# Shaping an antibody against a phage tail assembly protein

How does an antibody grip a surface that is both greasy and charged? This site, on a phage tail assembly protein from Pseudomonadota, mixes leucines, valines and a tryptophan with acidic and basic side chains across helices and loops. A binder must cover the nonpolar patches without burying charges that have no partner.

Target sequence: MVAKITKPAGADEDKKDLPAWLKPGDGFVDVVLSRALDLSGSKTTVLRVREVTVDDQLTVEEMKGSEARKEISLFANLCEVSPADIAKLPLRDYARLQASLGVFTD

Starting antibody Fv: VH: QVQLVQSGPEVKKPGTSMKISCKASGFTFTKYNIQWVRQARGQRLEWIGWIIPLTGNTNYAQKFQERVTITRDMSTSTAYMELSSLRSEDTAVYYCAALDLRIRAIEYWGQGTLVTVSS VL: DIQMTQSPSSLSASVGDRVTITCRASQSIDADLNWYQQKPGRAPKLLIYAANLLDSGVPSRFSGSGSGTDFTLTISSLQPEDFATYYCQQTLYGPSTFGQGTKLEIK

Numbering is sequential along each chain. All structures are predicted, and each outcome comes from comparing modelled interfaces, not from measurement. Each round mutates the reference, the best design so far.

## Round 1: heavy-chain L54V and Y108K

Does this pair improve binding?

Result: No, binding is predicted to weaken. In CDR-H2, L54 rests against target V52, Q57 and L101, whereas the shorter valine only grazes Q57. Heavy-chain N57 also loses target A68. Position 108 makes no steady contact with either side chain, so lost packing is the likelier cause, though the pair leaves that unproven.

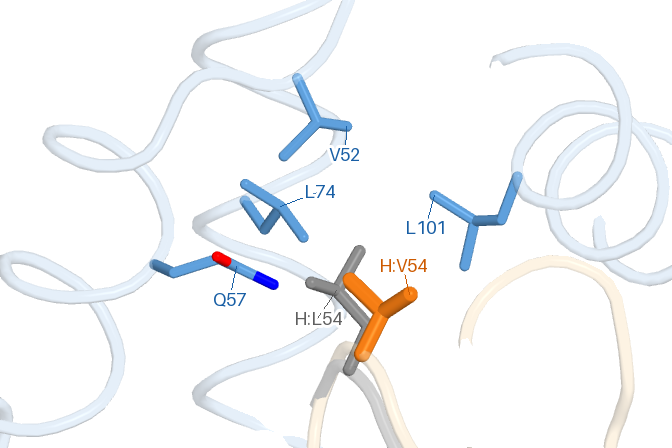
Heavy-chain L54V near target V52, Q57, L74 and L101, with the old side chain gray, the new one orange and target residues blue. Here and below, any dashes link polar atoms that lie close in one sampled model; only those that persist from model to model count as bonds in the text.

## Round 2: heavy-chain I103Y

Does I103Y outperform the reference?

Result: Yes, it is predicted to bind better. This CDR-H3 isoleucine touches only target K16, while tyrosine spans K16, D17 and L18, and neighboring heavy-chain R102 gains target L22. The broad ring may cover this loop more fully. I103Y joins the reference.

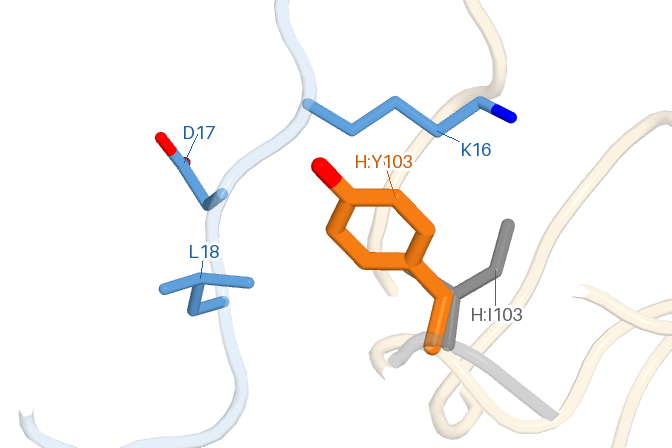
Heavy-chain I103Y beside target K16, D17 and L18.

## Round 3: heavy-chain R102K

What happens to binding with R102K?

Result: Predicted binding is roughly unchanged. Lysine keeps arginine's contacts with target L18, G102 and V103, losing only L22. Either long, positive side chain seems to serve, and the reference keeps arginine.

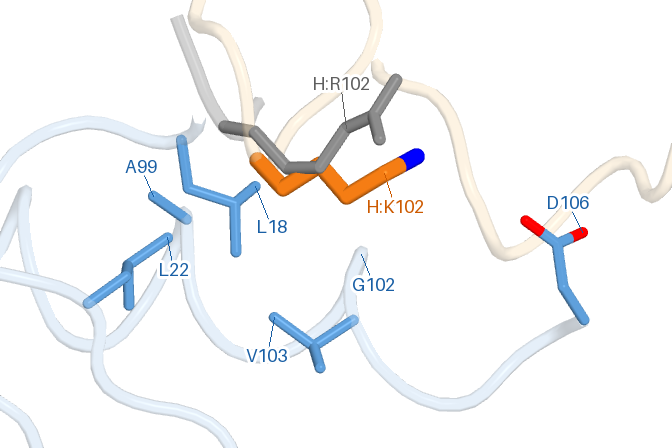
Heavy-chain R102K near target L18, L22, G102 and V103.

## Round 4: heavy-chain P53A

Can we make P53A without losing binding?

Result: Yes, binding is expected to improve. Neither residue steadily touches the target, so contacts do not explain the gain. Removing proline's ring might let CDR-H2 settle differently. P53A is carried forward.

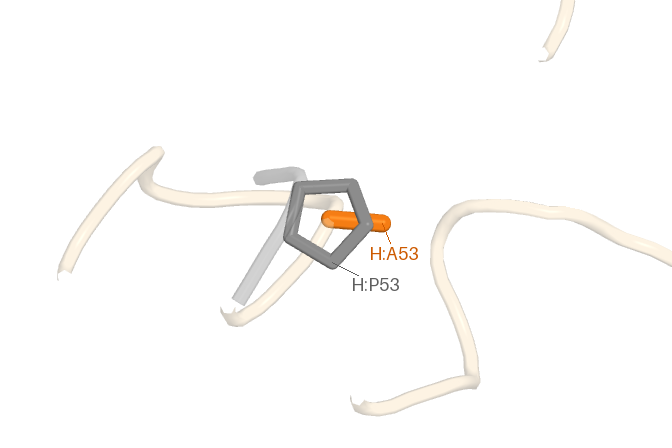
Heavy-chain P53A, with no target residue close enough to draw.

## Round 5: heavy-chain I52H and E107W

Do these mutations raise affinity?

Result: No, predicted affinity falls sharply. At CDR-H2 position 52, histidine trades target Q98 for L101. In CDR-H3, tryptophan lies against target E13 and K16 but gives up glutamate's salt bridge to K16. Heavy-chain K31 gains a salt bridge to target D106, while heavy-chain L101 loses target L101 and G102. Either mutation could be responsible.

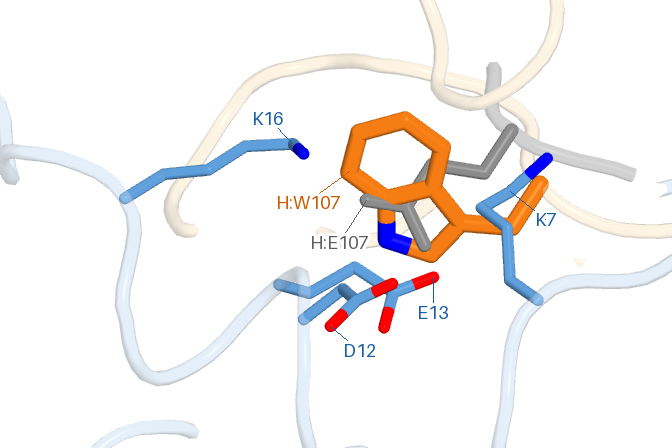
Heavy-chain E107W near target D12, E13 and K16.

## Round 6: heavy-chain Y103I

Does Y103I disrupt association with the target?

Result: No, modelled association is about the same. Isoleucine keeps target K16 and gives up D17 and L18. Reversing round 2 thus costs nothing clear now that heavy-chain A53 is present, which cautions against overvaluing those extra contacts. Tyrosine stays.

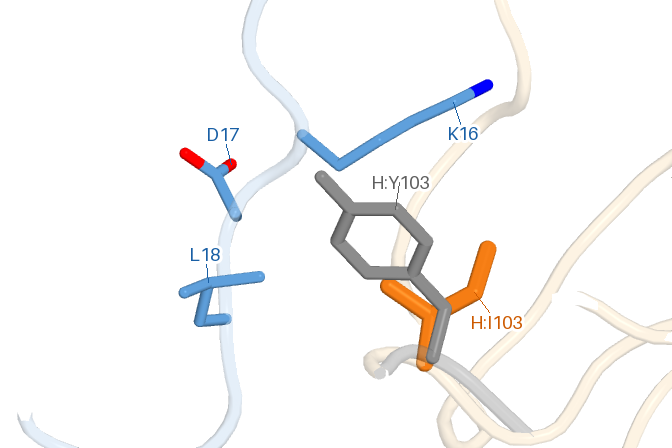
Heavy-chain Y103I beside target K16, D17 and L18.

## Round 7: heavy-chain W50M and light-chain D55Y

Is this variant an improvement?

Result: No, it is a predicted step backward. Heavy-chain W50 only brushes target Q98, and methionine makes no steady contact. In CDR-L2, tyrosine leans on target K16 where aspartate forms a salt bridge. Losing that charge pair may hurt, but so may removing a large ring from the heavy chain.

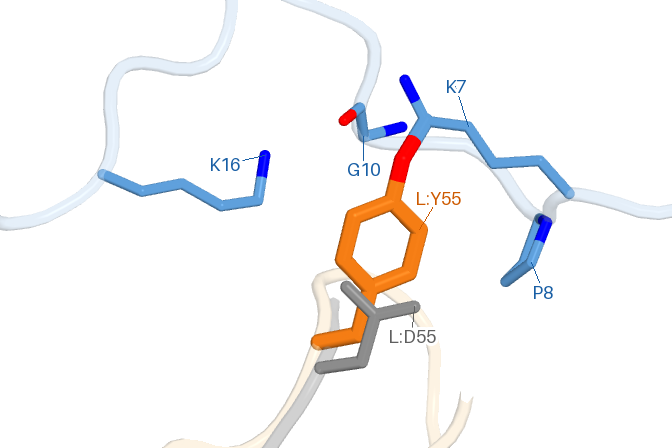
Light-chain D55Y near target K7, P8, G10 and K16.

## Round 8: heavy-chain L54F

Does L54F outperform the reference?

Result: No, they are predicted to perform alike. Phenylalanine retains target V52 and Q57 and exchanges L101 for L74. Read alongside round 1, this suggests that the patch accepts different nonpolar shapes, provided they reach far enough. Leucine stays.

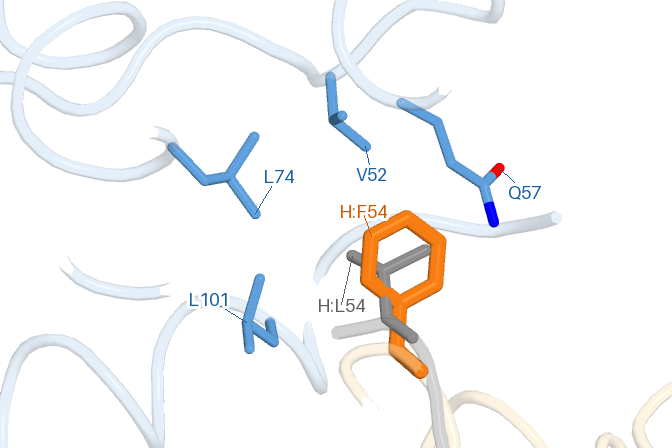
Heavy-chain L54F among target V52, Q57, L74 and L101.

## Round 9: heavy-chain Y103N

What happens to binding with Y103N?

Result: Predicted binding becomes much weaker. Asparagine loses target D17 and L18 and keeps K16. Isoleucine does the same without penalty, so the difference probably lies in chemistry: a small, polar amide offers little nonpolar surface to the lysine's hydrocarbon stem.

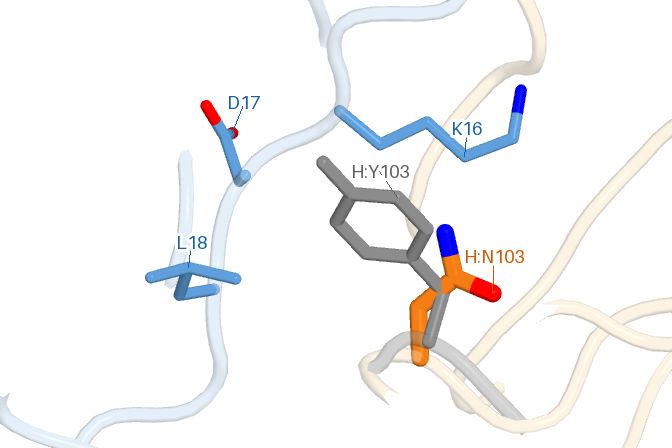
Heavy-chain Y103N beside target K16, D17 and L18.

## Round 10: heavy-chain R104I

Can we make R104I without losing binding?

Result: No, binding is expected to drop steeply. This CDR-H3 arginine lies against target W21 and A95, and its flat, charged tip is well suited to an aromatic ring. With isoleucine, the prediction gives no reliable pose, so we cannot say what replaces those contacts.

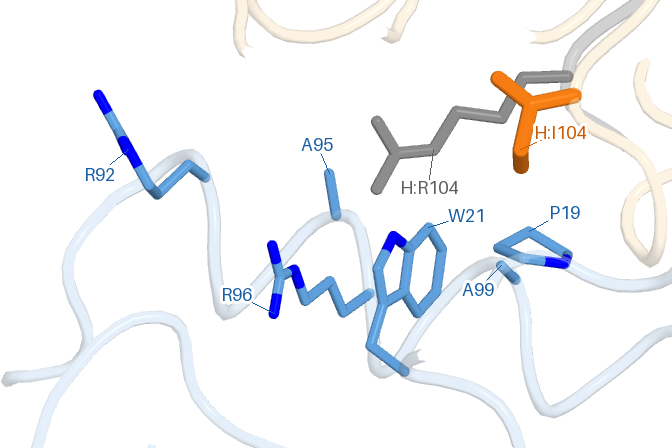
Heavy-chain R104I near target P19, W21 and A95.

## Round 11: heavy-chain L101F and Y108H

Does this pair raise affinity?

Result: No, computed affinity is far lower. The CDR-H3 leucine fits against target A99, L101 and G102, while phenylalanine gains Q98 and loses G102. Heavy-chain I52 loses target Q98, and heavy-chain L54 loses target L101. The ring may crowd its neighbors, although Y108H, with no steady contact before or after, cannot be excluded.

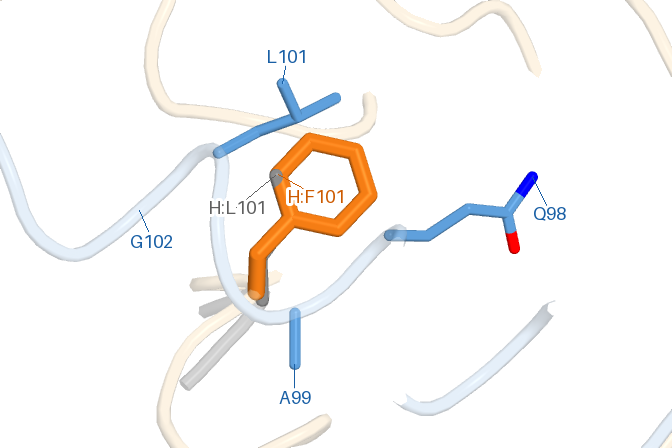
Heavy-chain L101F near target Q98, A99, L101 and G102.

## Round 12: heavy-chain L101S

Does L101S disrupt association?

Result: Yes, severely, according to the prediction. Serine keeps only target A99, losing L101 and G102. It probably leaves this nonpolar stretch of helix poorly covered, where leucine has about the size to fill the space.

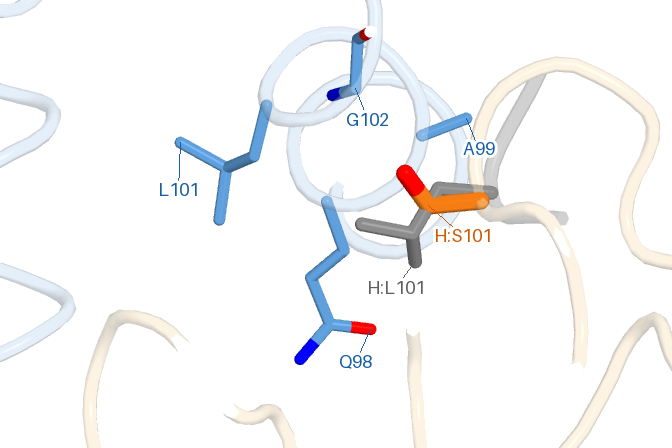
Heavy-chain L101S near target Q98, A99, L101 and G102.

## Round 13: heavy-chain I52Q

Does I52Q improve binding?

Result: No, predicted binding declines. Like histidine in round 5, glutamine leaves target Q98 for L101. A compact, nonpolar side chain seems to fit here better than either polar one.

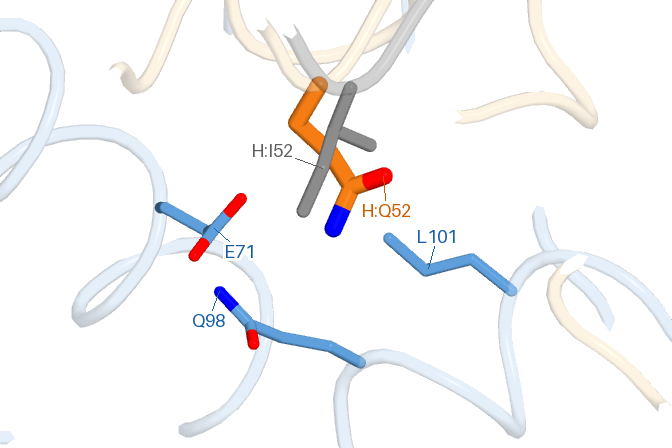
Heavy-chain I52Q near target E71, Q98 and L101.

## Round 14: heavy-chain R102K and light-chain L53P

Does this variant outperform the reference?

Result: Yes, it is predicted to bind better. Lysine again keeps target L18, G102 and V103 and loses L22, but now also hydrogen-bonds to the G102 backbone. In CDR-L2, proline, like leucine, only skims target D17. R102K alone is neutral in round 3, hinting at a role for proline, but that comparison precedes P53A, so credit remains uncertain. Both mutations enter the reference.

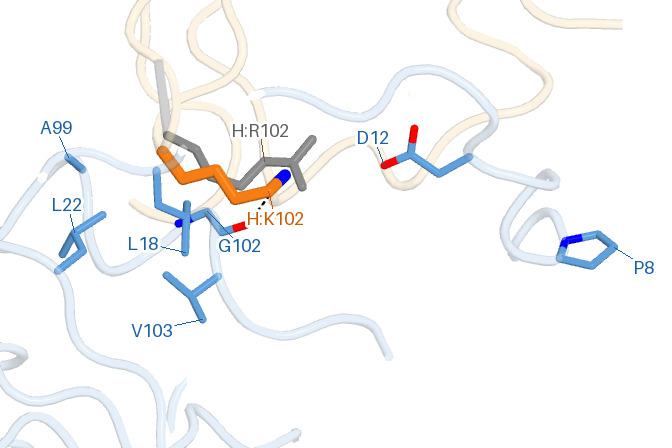
Heavy-chain R102K near target L18, L22, G102 and V103.

## Round 15: heavy-chain R104L

What happens to binding with R104L?

Result: Modelled binding falls sharply. In this reference, arginine rests on target W21 and hydrogen-bonds to the backbone of A95. Leucine, like isoleucine, yields no trustworthy pose. Both lack arginine's reach, charge and hydrogen-bonding tip, suggesting that nonpolar bulk is not enough.

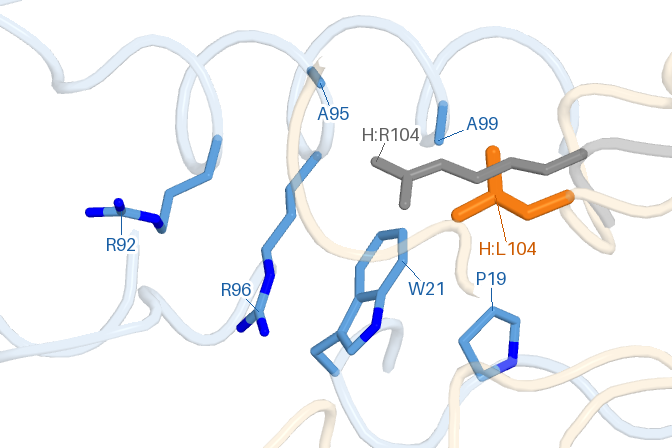
Heavy-chain R104L near target P19, W21 and A95.

## Round 16: heavy-chain Y103R

Can we make Y103R without losing binding?

Result: No, a large loss is expected. Arginine keeps target D17 but loses K16 and L18, and heavy-chain E107 loses its salt bridge to K16. Light-chain Y49 gains a hydrogen bond to D17, but loses its bond to that residue's backbone and its contact with K16. The added positive charge plausibly repels K16 and unsettles its partners.

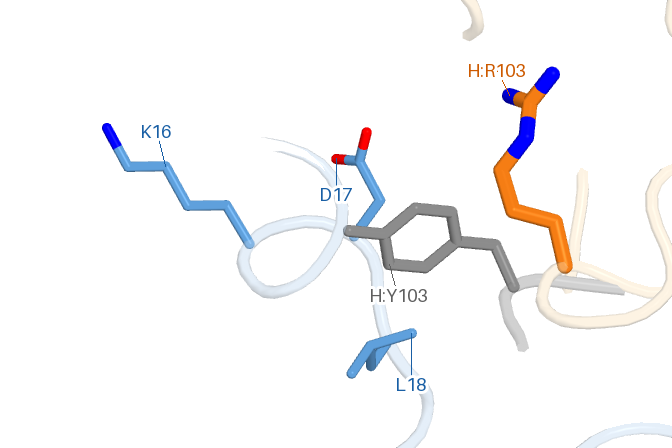
Heavy-chain Y103R beside target K16, D17 and L18.

## The resulting design

The best design is the round 14 reference, carrying heavy-chain P53A, R102K and I103Y and light-chain L53P. It is predicted to bind far better than the start, with a confidently modelled interface.

Final sequence: VH: QVQLVQSGPEVKKPGTSMKISCKASGFTFTKYNIQWVRQARGQRLEWIGWIIALTGNTNYAQKFQERVTITRDMSTSTAYMELSSLRSEDTAVYYCAALDLKYRAIEYWGQGTLVTVSS VL: DIQMTQSPSSLSASVGDRVTITCRASQSIDADLNWYQQKPGRAPKLLIYAANPLDSGVPSRFSGSGSGTDFTLTISSLQPEDFATYYCQQTLYGPSTFGQGTKLEIK

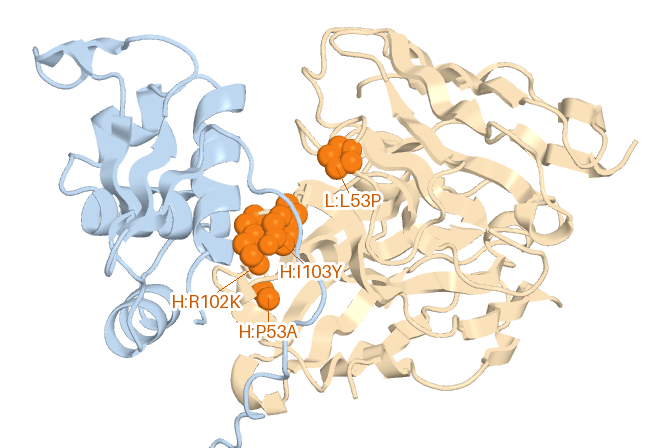
The whole final complex, with the target pale blue, the binder pale orange and side chains that differ from the start as orange spheres.

## What does this target want?

The predictions favor a fitted nonpolar surface against target Q98, A99, L101 and G102 and nearby V52. On the heavy chain, that means leucine at 101, isoleucine at 52, and leucine or phenylalanine at 54. Polar replacements at 52 and 101 fare poorly, as do the paired variants that enlarge 101 or shorten 54.

Along CDR-H3, they favor lysine or arginine at 102, tyrosine or isoleucine at 103, and arginine at 104 against target W21. Avoid asparagine or arginine at 103 and branched hydrocarbons at 104. Heavy-chain E107 and light-chain D55, which pair with target K16, appear best kept acidic, though each is tested only alongside another mutation.

Heavy-chain T55 and N57 hold target E71, and light-chain D30 and Y93 hold target R92, but these contacts go untested. Finally, the predictions favor alanine at heavy-chain 53 and, together with heavy-chain K102, proline at light-chain 53, so loop positions that hardly meet the target also deserve attention.